# Redesigning an antibody Fv against a Streptomyces helicase-like protein, one step at a time

The target is a putative helicase-like protein from Streptomyces; the sequence shown may be only one domain of it.

Target: MEQSAAVPAGVPGLAKMTAFERGIAALAQYTTREGHAKVPRKHEENLHPAGGGDPVMVRLGVWLSNTKSRRTKLTSEQVTTLAGPGLDWA

Starting design, an antibody Fv (VH and VL): VH: EVQLLESGGDLIQPGGSLRLSCAASGVTIKNYWMSWVRQAPGKGLEWVSIIETGGSTNYADSVKGRFTISRDNSKNTLYLQMHSLRAEDTAVYYCARVMVLGPLDVWGKGTTVTVSS VL: DIVMTQSPSFLSASVGDRVTITCRASQGISLGNAWYQQKPGKAPKLLIQAAYVLQSGVPSRFSGSGSGTEFTLTISSLQPEDFATYYCQQVLRLPRTFGQGTKVEIK

This is the structural model for those sequences.
Amino acid sequence: MEQSAAVPAGVPGLAKMTAFERGIAALAQYTTREGHAKVPRKHEENLHPAGGGDPVMVRLGVWLSNTKSRRTKLTSEQVTTLAGPGLDWA
Amino acid sequence: EVQLLESGGDLIQPGGSLRLSCAASGVTIKNYWMSWVRQAPGKGLEWVSIIETGGSTNYADSVKGRFTISRDNSKNTLYLQMHSLRAEDTAVYYCARVMVLGPLDVWGKGTTVTVSS
Amino acid sequence: DIVMTQSPSFLSASVGDRVTITCRASQGISLGNAWYQQKPGKAPKLLIQAAYVLQSGVPSRFSGSGSGTEFTLTISSLQPEDFATYYCQQVLRLPRTFGQGTKVEIK
Repeated sequence: MEQSAAVPAGVPGLAKMTAFERGIAALAQYTTREGHAKVPRKHEENLHPAGGGDPVMVRLGVWLSNTKSRRTKLTSEQVTTLAGPGLDWA
Repeated sequence: EVQLLESGGDLIQPGGSLRLSCAASGVTIKNYWMSWVRQAPGKGLEWVSIIETGGSTNYADSVKGRFTISRDNSKNTLYLQMHSLRAEDTAVYYCARVMVLGPLDVWGKGTTVTVSS
Repeated sequence: DIVMTQSPSFLSASVGDRVTITCRASQGISLGNAWYQQKPGKAPKLLIQAAYVLQSGVPSRFSGSGSGTEFTLTISSLQPEDFATYYCQQVLRLPRTFGQGTKVEIK
């Protein structure tokens, strides 16, 4: 039985997000919920569109692994965006 | 519980120097980016400086060349060394932990620096 | 530097009102927007990161939206404890600039 918590606000503009932006949104949800960024390799995170509609599933663990493997191809802005606690990139 | 506690704020004359400290508990600061933010009396928040886990630093143009952010991981303490202080440096100085993706999720209580003749 | 411009700078409202504060970035910042609440004599408190993600312990009447250059913070039904100053911040680029703030006061 679902207990009434207010449904969180959905992701604005989800349909127009790039893959990198969706990864960032998923990571923000995960880290806020979990209090850390140690994402299991197989973890999947759902993004719920603002205004309703089907969720978009992000394979967040795989996305982080792939992004880490390609870190030399990231822009300086992308590297800065991914910086912070719990991401052991360097 | 993560806590940040700033100290070292004082009344000082223009041209003087101060070192602010930020003692952390409940967190190992070497694992996080850390930041200083200041707020002049009656004014908004001003980003001052950041130190990354790898030791890289960056500063607001208004303090570049005068302020140095550092940390001592063995003491779990962040520092802001301030030189050539000016009246416009008068503010409450906050240290803050940088969360993944950049926001400041934990703030200290602040320490007050007053630069006055 | 990316300039963050909040509107309005000052807002007078009654308990129960819907309040919307906007923040415009001088360059695109994707989802790199955060919102903070500050009460007099206190440190700021993070409310929202990544434009829309509500932080733990923040009441659900707070919400955020936007991407790119235009962002909003909404309080769906203003409560007495919500009278404060609100700041937006961009966290995409260095320096990580704040908006000038929006003071929300009792009408």

Every structure and outcome below is computed, not measured, so read each effect on binding as a prediction from modelled structures. Residues are numbered sequentially along each chain.

## Step 1: VL Y52F/R96T

For this binder, Y52F/R96T is predicted to be binding-neutral, so the starting design stays the current lead. VL Y52, in CDR-L2, lies against target V11, P12, A25 and Q29, with hydrogen bonds to Q29 and to the backbone of A25. F52 loses both bonds but keeps V11, P12 and A25 and adds M17. In CDR-L3, R96 only grazes T80, and T96 has no steady contact. The extra nonpolar contact may offset the lost bonds.

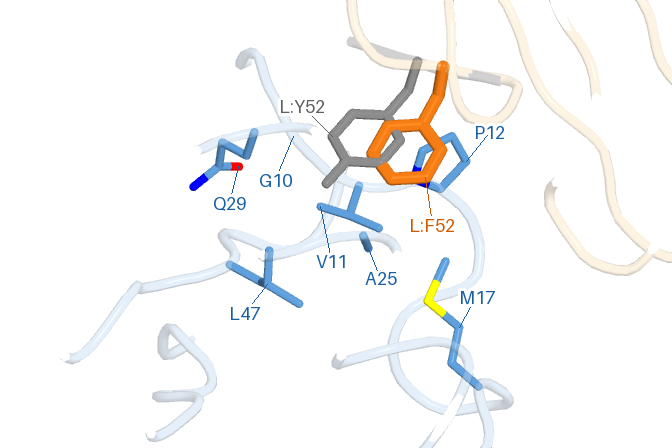
Close-up of VL Y52F near target V11, P12, M17, A25 and Q29, with the old side chain gray, the new one orange and the target blue. Each close-up shows one of several predicted models, with close polar atoms joined by dashes; a bond that most other predictions lack is treated as absent in the text.

## Step 2: VL L31F/Y52R/V53I

Judged against the current lead, L31F/Y52R/V53I is predicted to confer far weaker binding to the target, and it is dropped. In the lead, VL L31 (CDR-L1) touches target M17 and A25, Y52 sits on V11, P12, A25 and Q29, and V53 (CDR-L2) covers A28, Q29 and T32. The model doesn't place any of the three new side chains reliably, so there are no new contacts to interpret. An arginine facing a largely nonpolar patch is a plausible problem, but the three changes can't be separated.

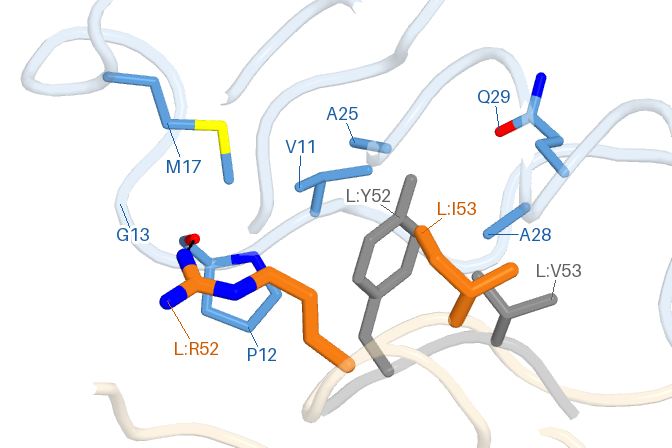
Close-up of VL Y52R and V53I near target V11, P12, A25, A28 and Q29.

## Step 3: VL L31I

Relative to the current lead, L31I is expected to make the interaction with the target neither stronger nor weaker, so the lead stands. I31 touches the same target residues as L31 did, M17 and A25. Elsewhere, VL R96 gains a hydrogen bond to the backbone of T80, while Y52 loses its bond to the backbone of A25. Leucine and isoleucine are similar in size and both nonpolar, which probably explains the small effect here.

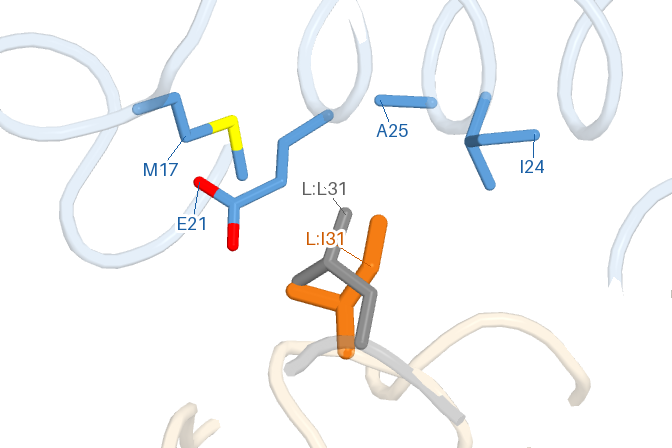
Close-up of VL L31I near target M17, E21, I24 and A25.

## Step 4: VL Y52F

For this binder, Y52F on its own is predicted to be binding-neutral, and the lead doesn't change. As in step 1, the ring gives up its hydrogen bonds to target Q29 and the A25 backbone, keeps V11, P12 and A25, and picks up M17. Around it, VH T53 gains a hydrogen bond to D88 and VL S56 gains one to the T32 backbone, while L31 lets go of A25. The likely reading is again a trade of polar contacts for nonpolar ones.

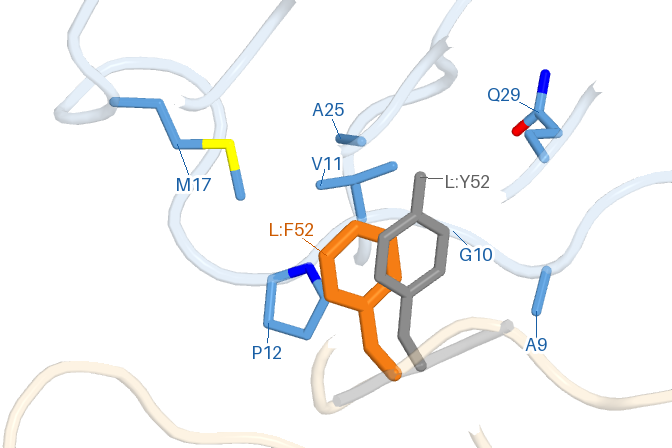
Close-up of VL Y52F near target V11, P12, M17, A25 and Q29.

## Step 5: VH Y32F and VL L54Y

Judged against the current lead, VH Y32F with VL L54Y is predicted to confer diminished binding to the target, so neither change is kept. In CDR-H1, F32 still rests on target P85, just as Y32 did. In CDR-L2, L54 only brushes T32, whereas Y54 reaches P8. Three hydrogen bonds disappear elsewhere: VL S30 to E21, and Y52 to both Q29 and the A25 backbone. Those losses may contribute, although losing the two Y52 bonds cost nothing in step 4. The pair can't be split.

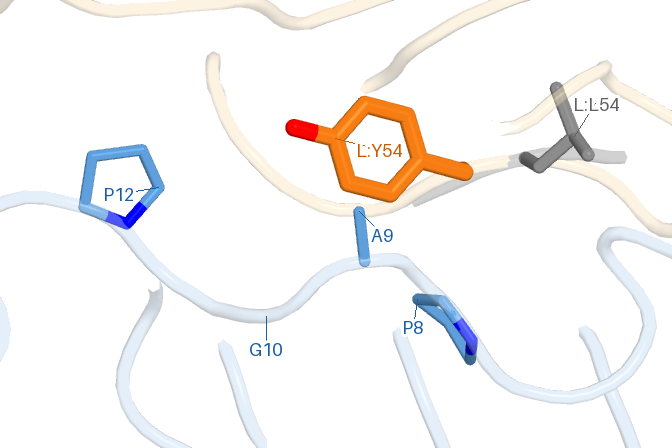
Close-up of VL L54Y near target P8, A9, G10 and P12.

## Step 6: VH V98I/G102N and VL S56K

Relative to the current lead, VH V98I/G102N with VL S56K is expected to make the interaction with the target stronger, and this design becomes the current lead. In CDR-H3, I98 settles on target P85, which V98 only grazed, and N102 forms a hydrogen bond to the A83 backbone where G102 had no steady contact. In CDR-L2, K56 contacts R33 and bonds to its backbone. Some VL contacts are lost, including the S30 bond to E21. A plausible reason is that asparagine brings a polar side chain that glycine lacks, but this step alone can't divide the credit.

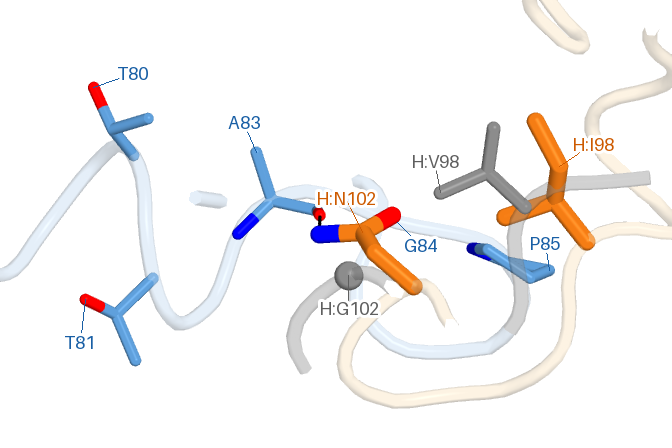
Close-up of VH G102N and V98I near target T80, T81, A83, G84 and P85.

## Step 7: VL L54I

For this binder, L54I is predicted to be binding-neutral, so the step 6 design remains the lead. L54, in CDR-L2, barely reaches target T32; I54 rests on A9 instead. One small nonpolar contact at the edge of the interface seems to add little, perhaps because the side chain is still about the same size and just as nonpolar.

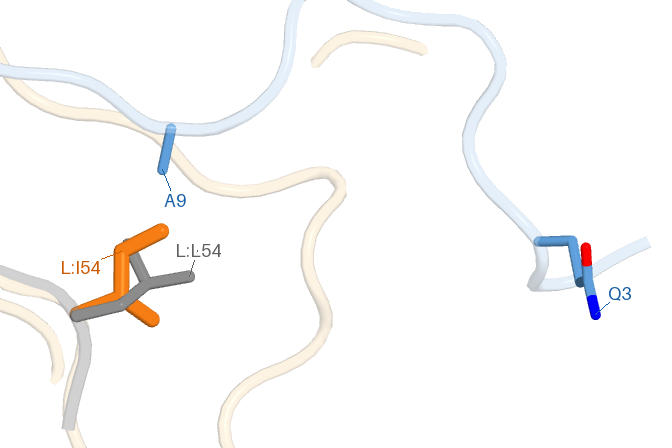
Close-up of VL L54I near target Q3 and A9.

## Step 8: VH V100A/L101F and VL R93Q

Judged against the current lead, VH V100A/L101F with VL R93Q is predicted to confer far weaker binding to the target, and it is discarded. V100, in CDR-H3, sits against target L27, T31, A37 and L87; A100 only grazes T31 and P85. Next to it, F101 keeps L101's contacts with I24, L27 and A28 and adds T81. In CDR-L3, R93 and its replacement Q93 both touch the target only lightly. The shrunken side chain at 100 probably leaves nonpolar surface uncovered, though the combination doesn't isolate it.

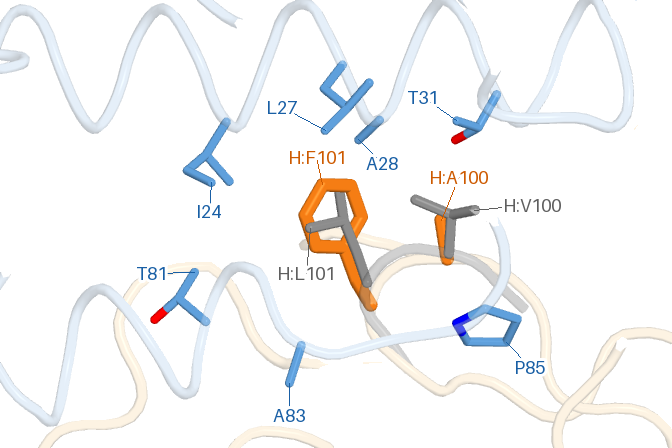
Close-up of VH L101F and V100A near target I24, L27, A28, T31 and T81.

## Step 9: VH I98V and VL K56S

Relative to the current lead, VH I98V with VL K56S is expected to make the interaction with the target neither stronger nor weaker, so the lead holds. Both positions return to their starting residues. V98 stays on target P85, while S56 gives up K56's contact with R33 and the hydrogen bond to its backbone. VL L31 gains E21 and I24, and Y52 regains its bond to the A25 backbone. Those gains may compensate, so most of the step 6 improvement may not depend on I98 or K56.

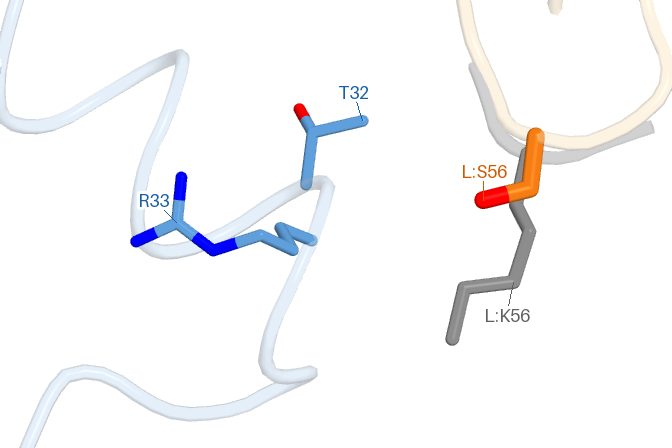
Close-up of VL K56S near target T32 and R33.

## Step 10: VL Y52F

For this binder, Y52F is now predicted to help binding, and it is carried forward into a new current lead. The same change was neutral on the starting design. Here Y52 contacts target V11, P12 and A25 and has just one hydrogen bond, to Q29; F52 keeps all three contacts and loses that bond. VL L31 gains I24, while VH Y32 leaves P85 and T53 loses its bond to D88. With less polar contact to give up, phenylalanine's fully nonpolar ring may suit this patch better, but the contacts don't fully explain the gain.

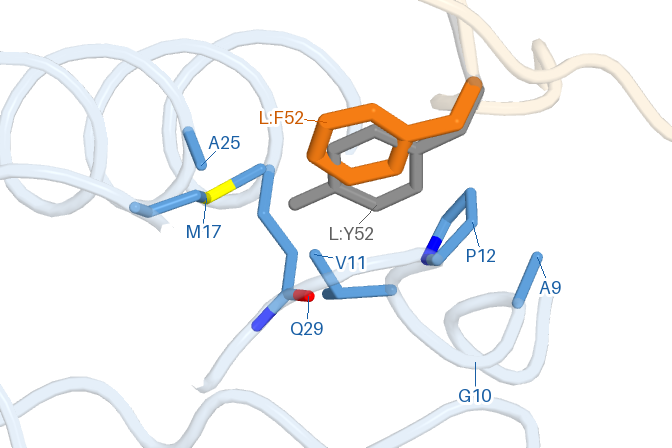
Close-up of VL Y52F near target V11, P12, M17, A25 and Q29.

## Step 11: VH I98V

Judged against the current lead, I98V is predicted to confer no change in binding to the target, so I98 stays. In CDR-H3, I98 rests on target P85, and the slightly smaller V98 only skims it. Both side chains are nonpolar, which is probably what matters most beside a proline.

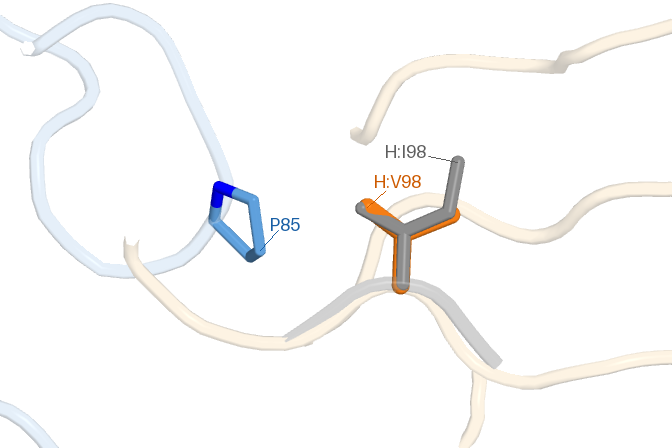
Close-up of VH I98V near target P85.

## Step 12: VH I98D

Relative to the current lead, I98D is expected to make the interaction with the target much weaker, and it is rejected. D98 barely meets target P85, which I98 covers properly. V98 lost nearly as much contact in step 11 without a penalty, so contact alone isn't the answer. The likelier culprit is the negative charge, placed where a nonpolar side chain had been.

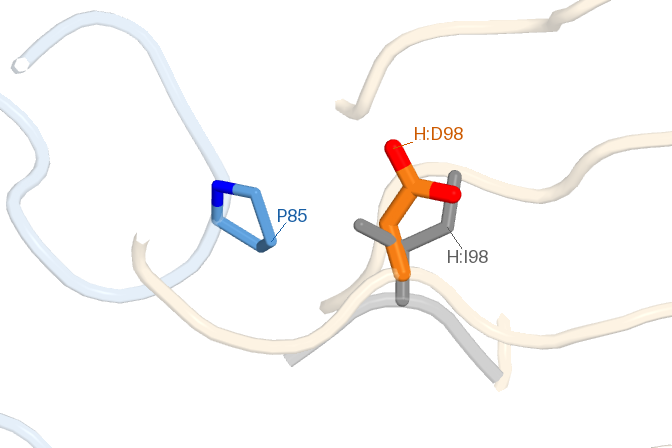
Close-up of VH I98D near target P85.

## Step 13: VH L101M and VL L54W/K56Y

For this binder, VH L101M with VL L54W/K56Y is predicted to hinder binding badly, so the lead is unchanged. In CDR-H3, M101 keeps target I24 and A28, loses L27 and gains T81. In CDR-L2, W54 spreads over P8, A9 and G10, while Y56 leaves R33 for A5. VL R93 even forms a salt bridge with E77, yet VH I98 comes away from P85. Two large aromatic side chains may disturb CDR-L2, but no single change can be blamed.

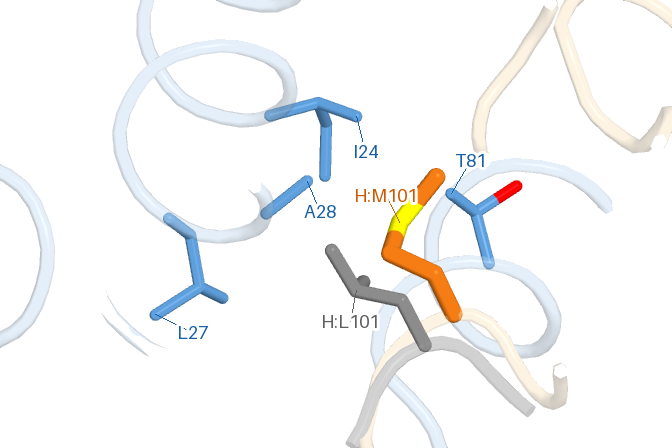
Close-up of VH L101M near target I24, L27, A28 and T81.

## Step 14: VH N31D and VL V53T

Judged against the current lead, VH N31D with VL V53T is predicted to confer improved binding to the target, and the pair is carried forward as the new lead. In CDR-H1, both N31 and D31 just touch target P85. In CDR-L2, V53 lies on A28 and T32, and T53 keeps only A28. Nothing in these contacts explains the gain. Threonine is close to valine in size but more polar, so it may simply be tolerated there. The two changes were not tested apart.

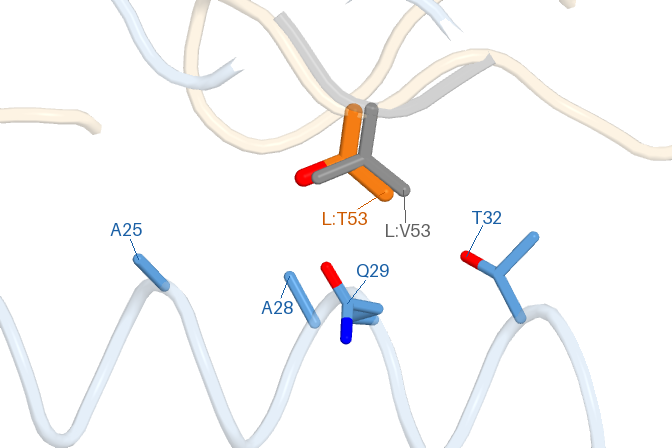
Close-up of VL V53T near target A25, A28, Q29 and T32.

## Step 15: VL L31I

Relative to the current lead, L31I is now expected to make the interaction with the target weaker, so L31 stays. It was neutral on the starting design, where the residue touched target M17 and A25. In this lead, L31 touches E21 and I24 instead, and I31 keeps only I24. The differently branched side chain probably fits this altered setting less well.

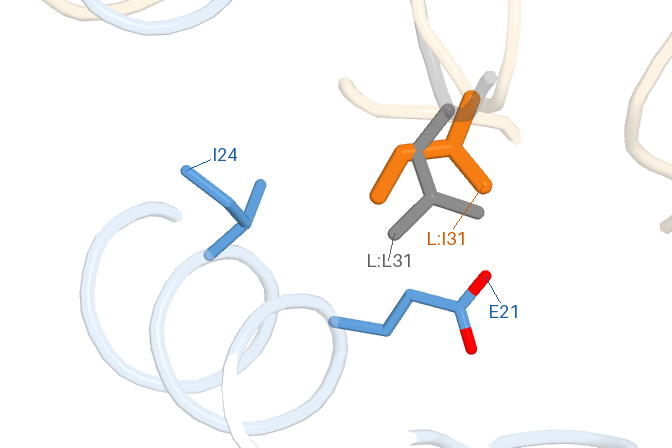
Close-up of VL L31I near target E21 and I24.

## Step 16: VH N102G

For this binder, N102G is predicted to hinder binding, and N102 is retained. The change restores the starting glycine in CDR-H3 and removes the hydrogen bond to the backbone of target A83. VH V100 gains L87, which evidently doesn't make up for it. Since glycine has no side chain to form that bond, its loss is the likeliest reason.

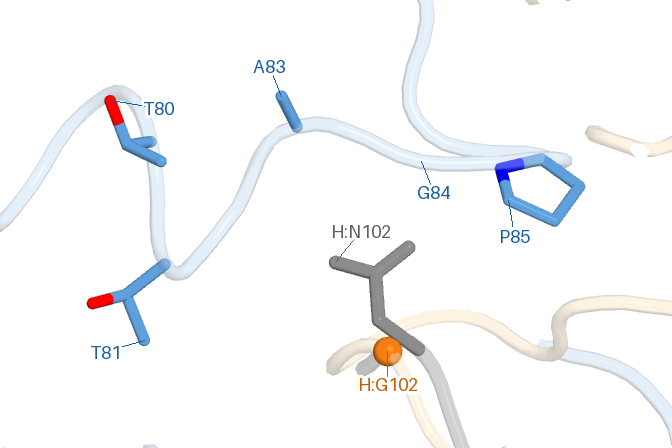
Close-up of VH N102G near target T80, T81, A83, G84 and P85.

## Step 17: VH L101F

Judged against the current lead, L101F is predicted to confer far weaker binding to the target, so L101 stays. F101 still touches target I24, L27 and A28, exactly as L101 does. The damage shows in its CDR-H3 neighbors: I98 leaves P85, and V100 loses L27 and A37. The bulkier aromatic ring probably crowds the loop.

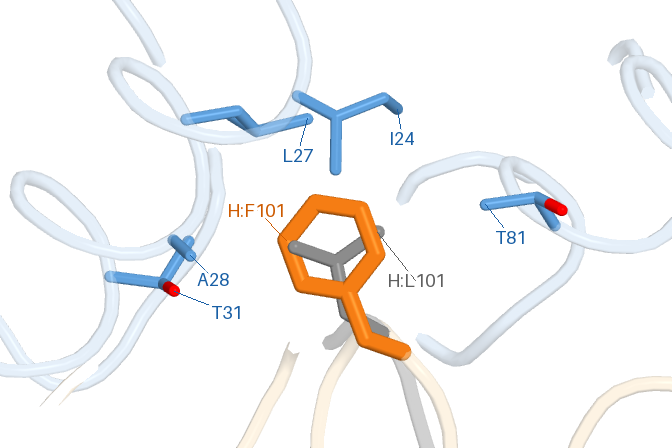
Close-up of VH L101F near target I24, L27, A28, T31 and T81.

## Step 18: VH W33F and VL L31I/R96H

Relative to the current lead, VH W33F with VL L31I/R96H is expected to make the interaction with the target much weaker, and it is dropped. In CDR-H1, W33 covers target A83, G84 and P85; the smaller F33 loses P85. I31 keeps E21 and I24 and adds A25, while position 96 has no steady contact either way. VH N102 loses its bond to the A83 backbone, and VL L92 leaves T80 and T81. A new R93 salt bridge to E77 doesn't rescue the design. The smaller ring at 33 may matter, but the changes came together.

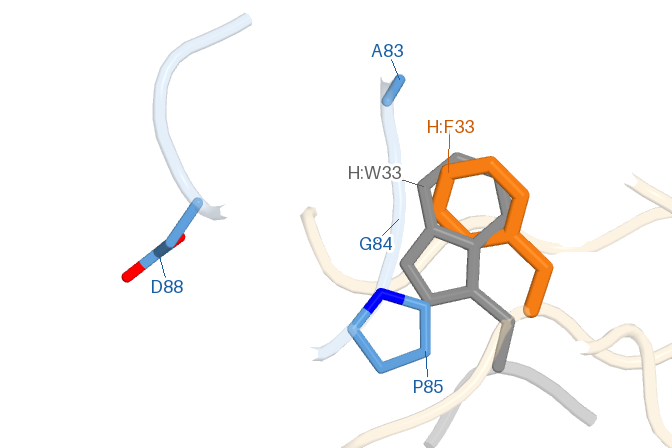
Close-up of VH W33F near target A83, G84, P85 and D88.

## The best design

The overall best is the lead from step 14, predicted to bind far better than the starting design. It carries VH N31D/V98I/G102N and VL Y52F/V53T/S56K.

Final design: VH: EVQLLESGGDLIQPGGSLRLSCAASGVTIKDYWMSWVRQAPGKGLEWVSIIETGGSTNYADSVKGRFTISRDNSKNTLYLQMHSLRAEDTAVYYCARIMVLNPLDVWGKGTTVTVSS VL: DIVMTQSPSFLSASVGDRVTITCRASQGISLGNAWYQQKPGKAPKLLIQAAFTLQKGVPSRFSGSGSGTEFTLTISSLQPEDFATYYCQQVLRLPRTFGQGTKVEIK

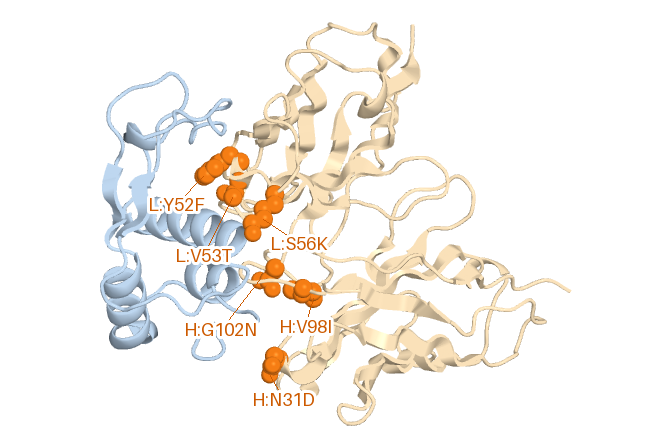
The whole final complex, with the target pale blue, the binder pale orange and the side chains that differ from the start shown as orange spheres.

## What this target wants from a binder

The predictions favor a nonpolar CDR-H3 core. Keep leucine at VH 101, against target I24, L27 and A28: phenylalanine alone is strongly disfavored, and methionine appeared only in a poor combination. Keep valine at VH 100 as well, though the evidence against alanine is also from a combination. At VH 98, facing P85, isoleucine and valine are interchangeable, and aspartate should be avoided.

At VH 102, the predictions favor asparagine and its hydrogen bond to the A83 backbone over glycine. Tryptophan at VH 33 covers A83, G84 and P85, and is worth keeping, with the caution that phenylalanine was never tried alone.

On the light chain, VL 52 wants an aromatic side chain over V11, P12 and A25. Phenylalanine was neutral early and helpful later; arginine failed only alongside other changes. Leucine at VL 31 is the safer choice, since isoleucine went from neutral to harmful as the design changed. Retest such swaps whenever the background moves.

Other positions are less certain. K56 contacts R33, but reverting it together with I98 cost nothing. Large aromatics at VL 54 appeared only in losing combinations. D31 and T53 came in together, without a clear contact to credit. VL Q49 and Q55 both bond to T32 but were never varied. Finally, don't chase the R93 salt bridge to E77 for its own sake: it appears in some of the weakest designs and isn't part of the best one.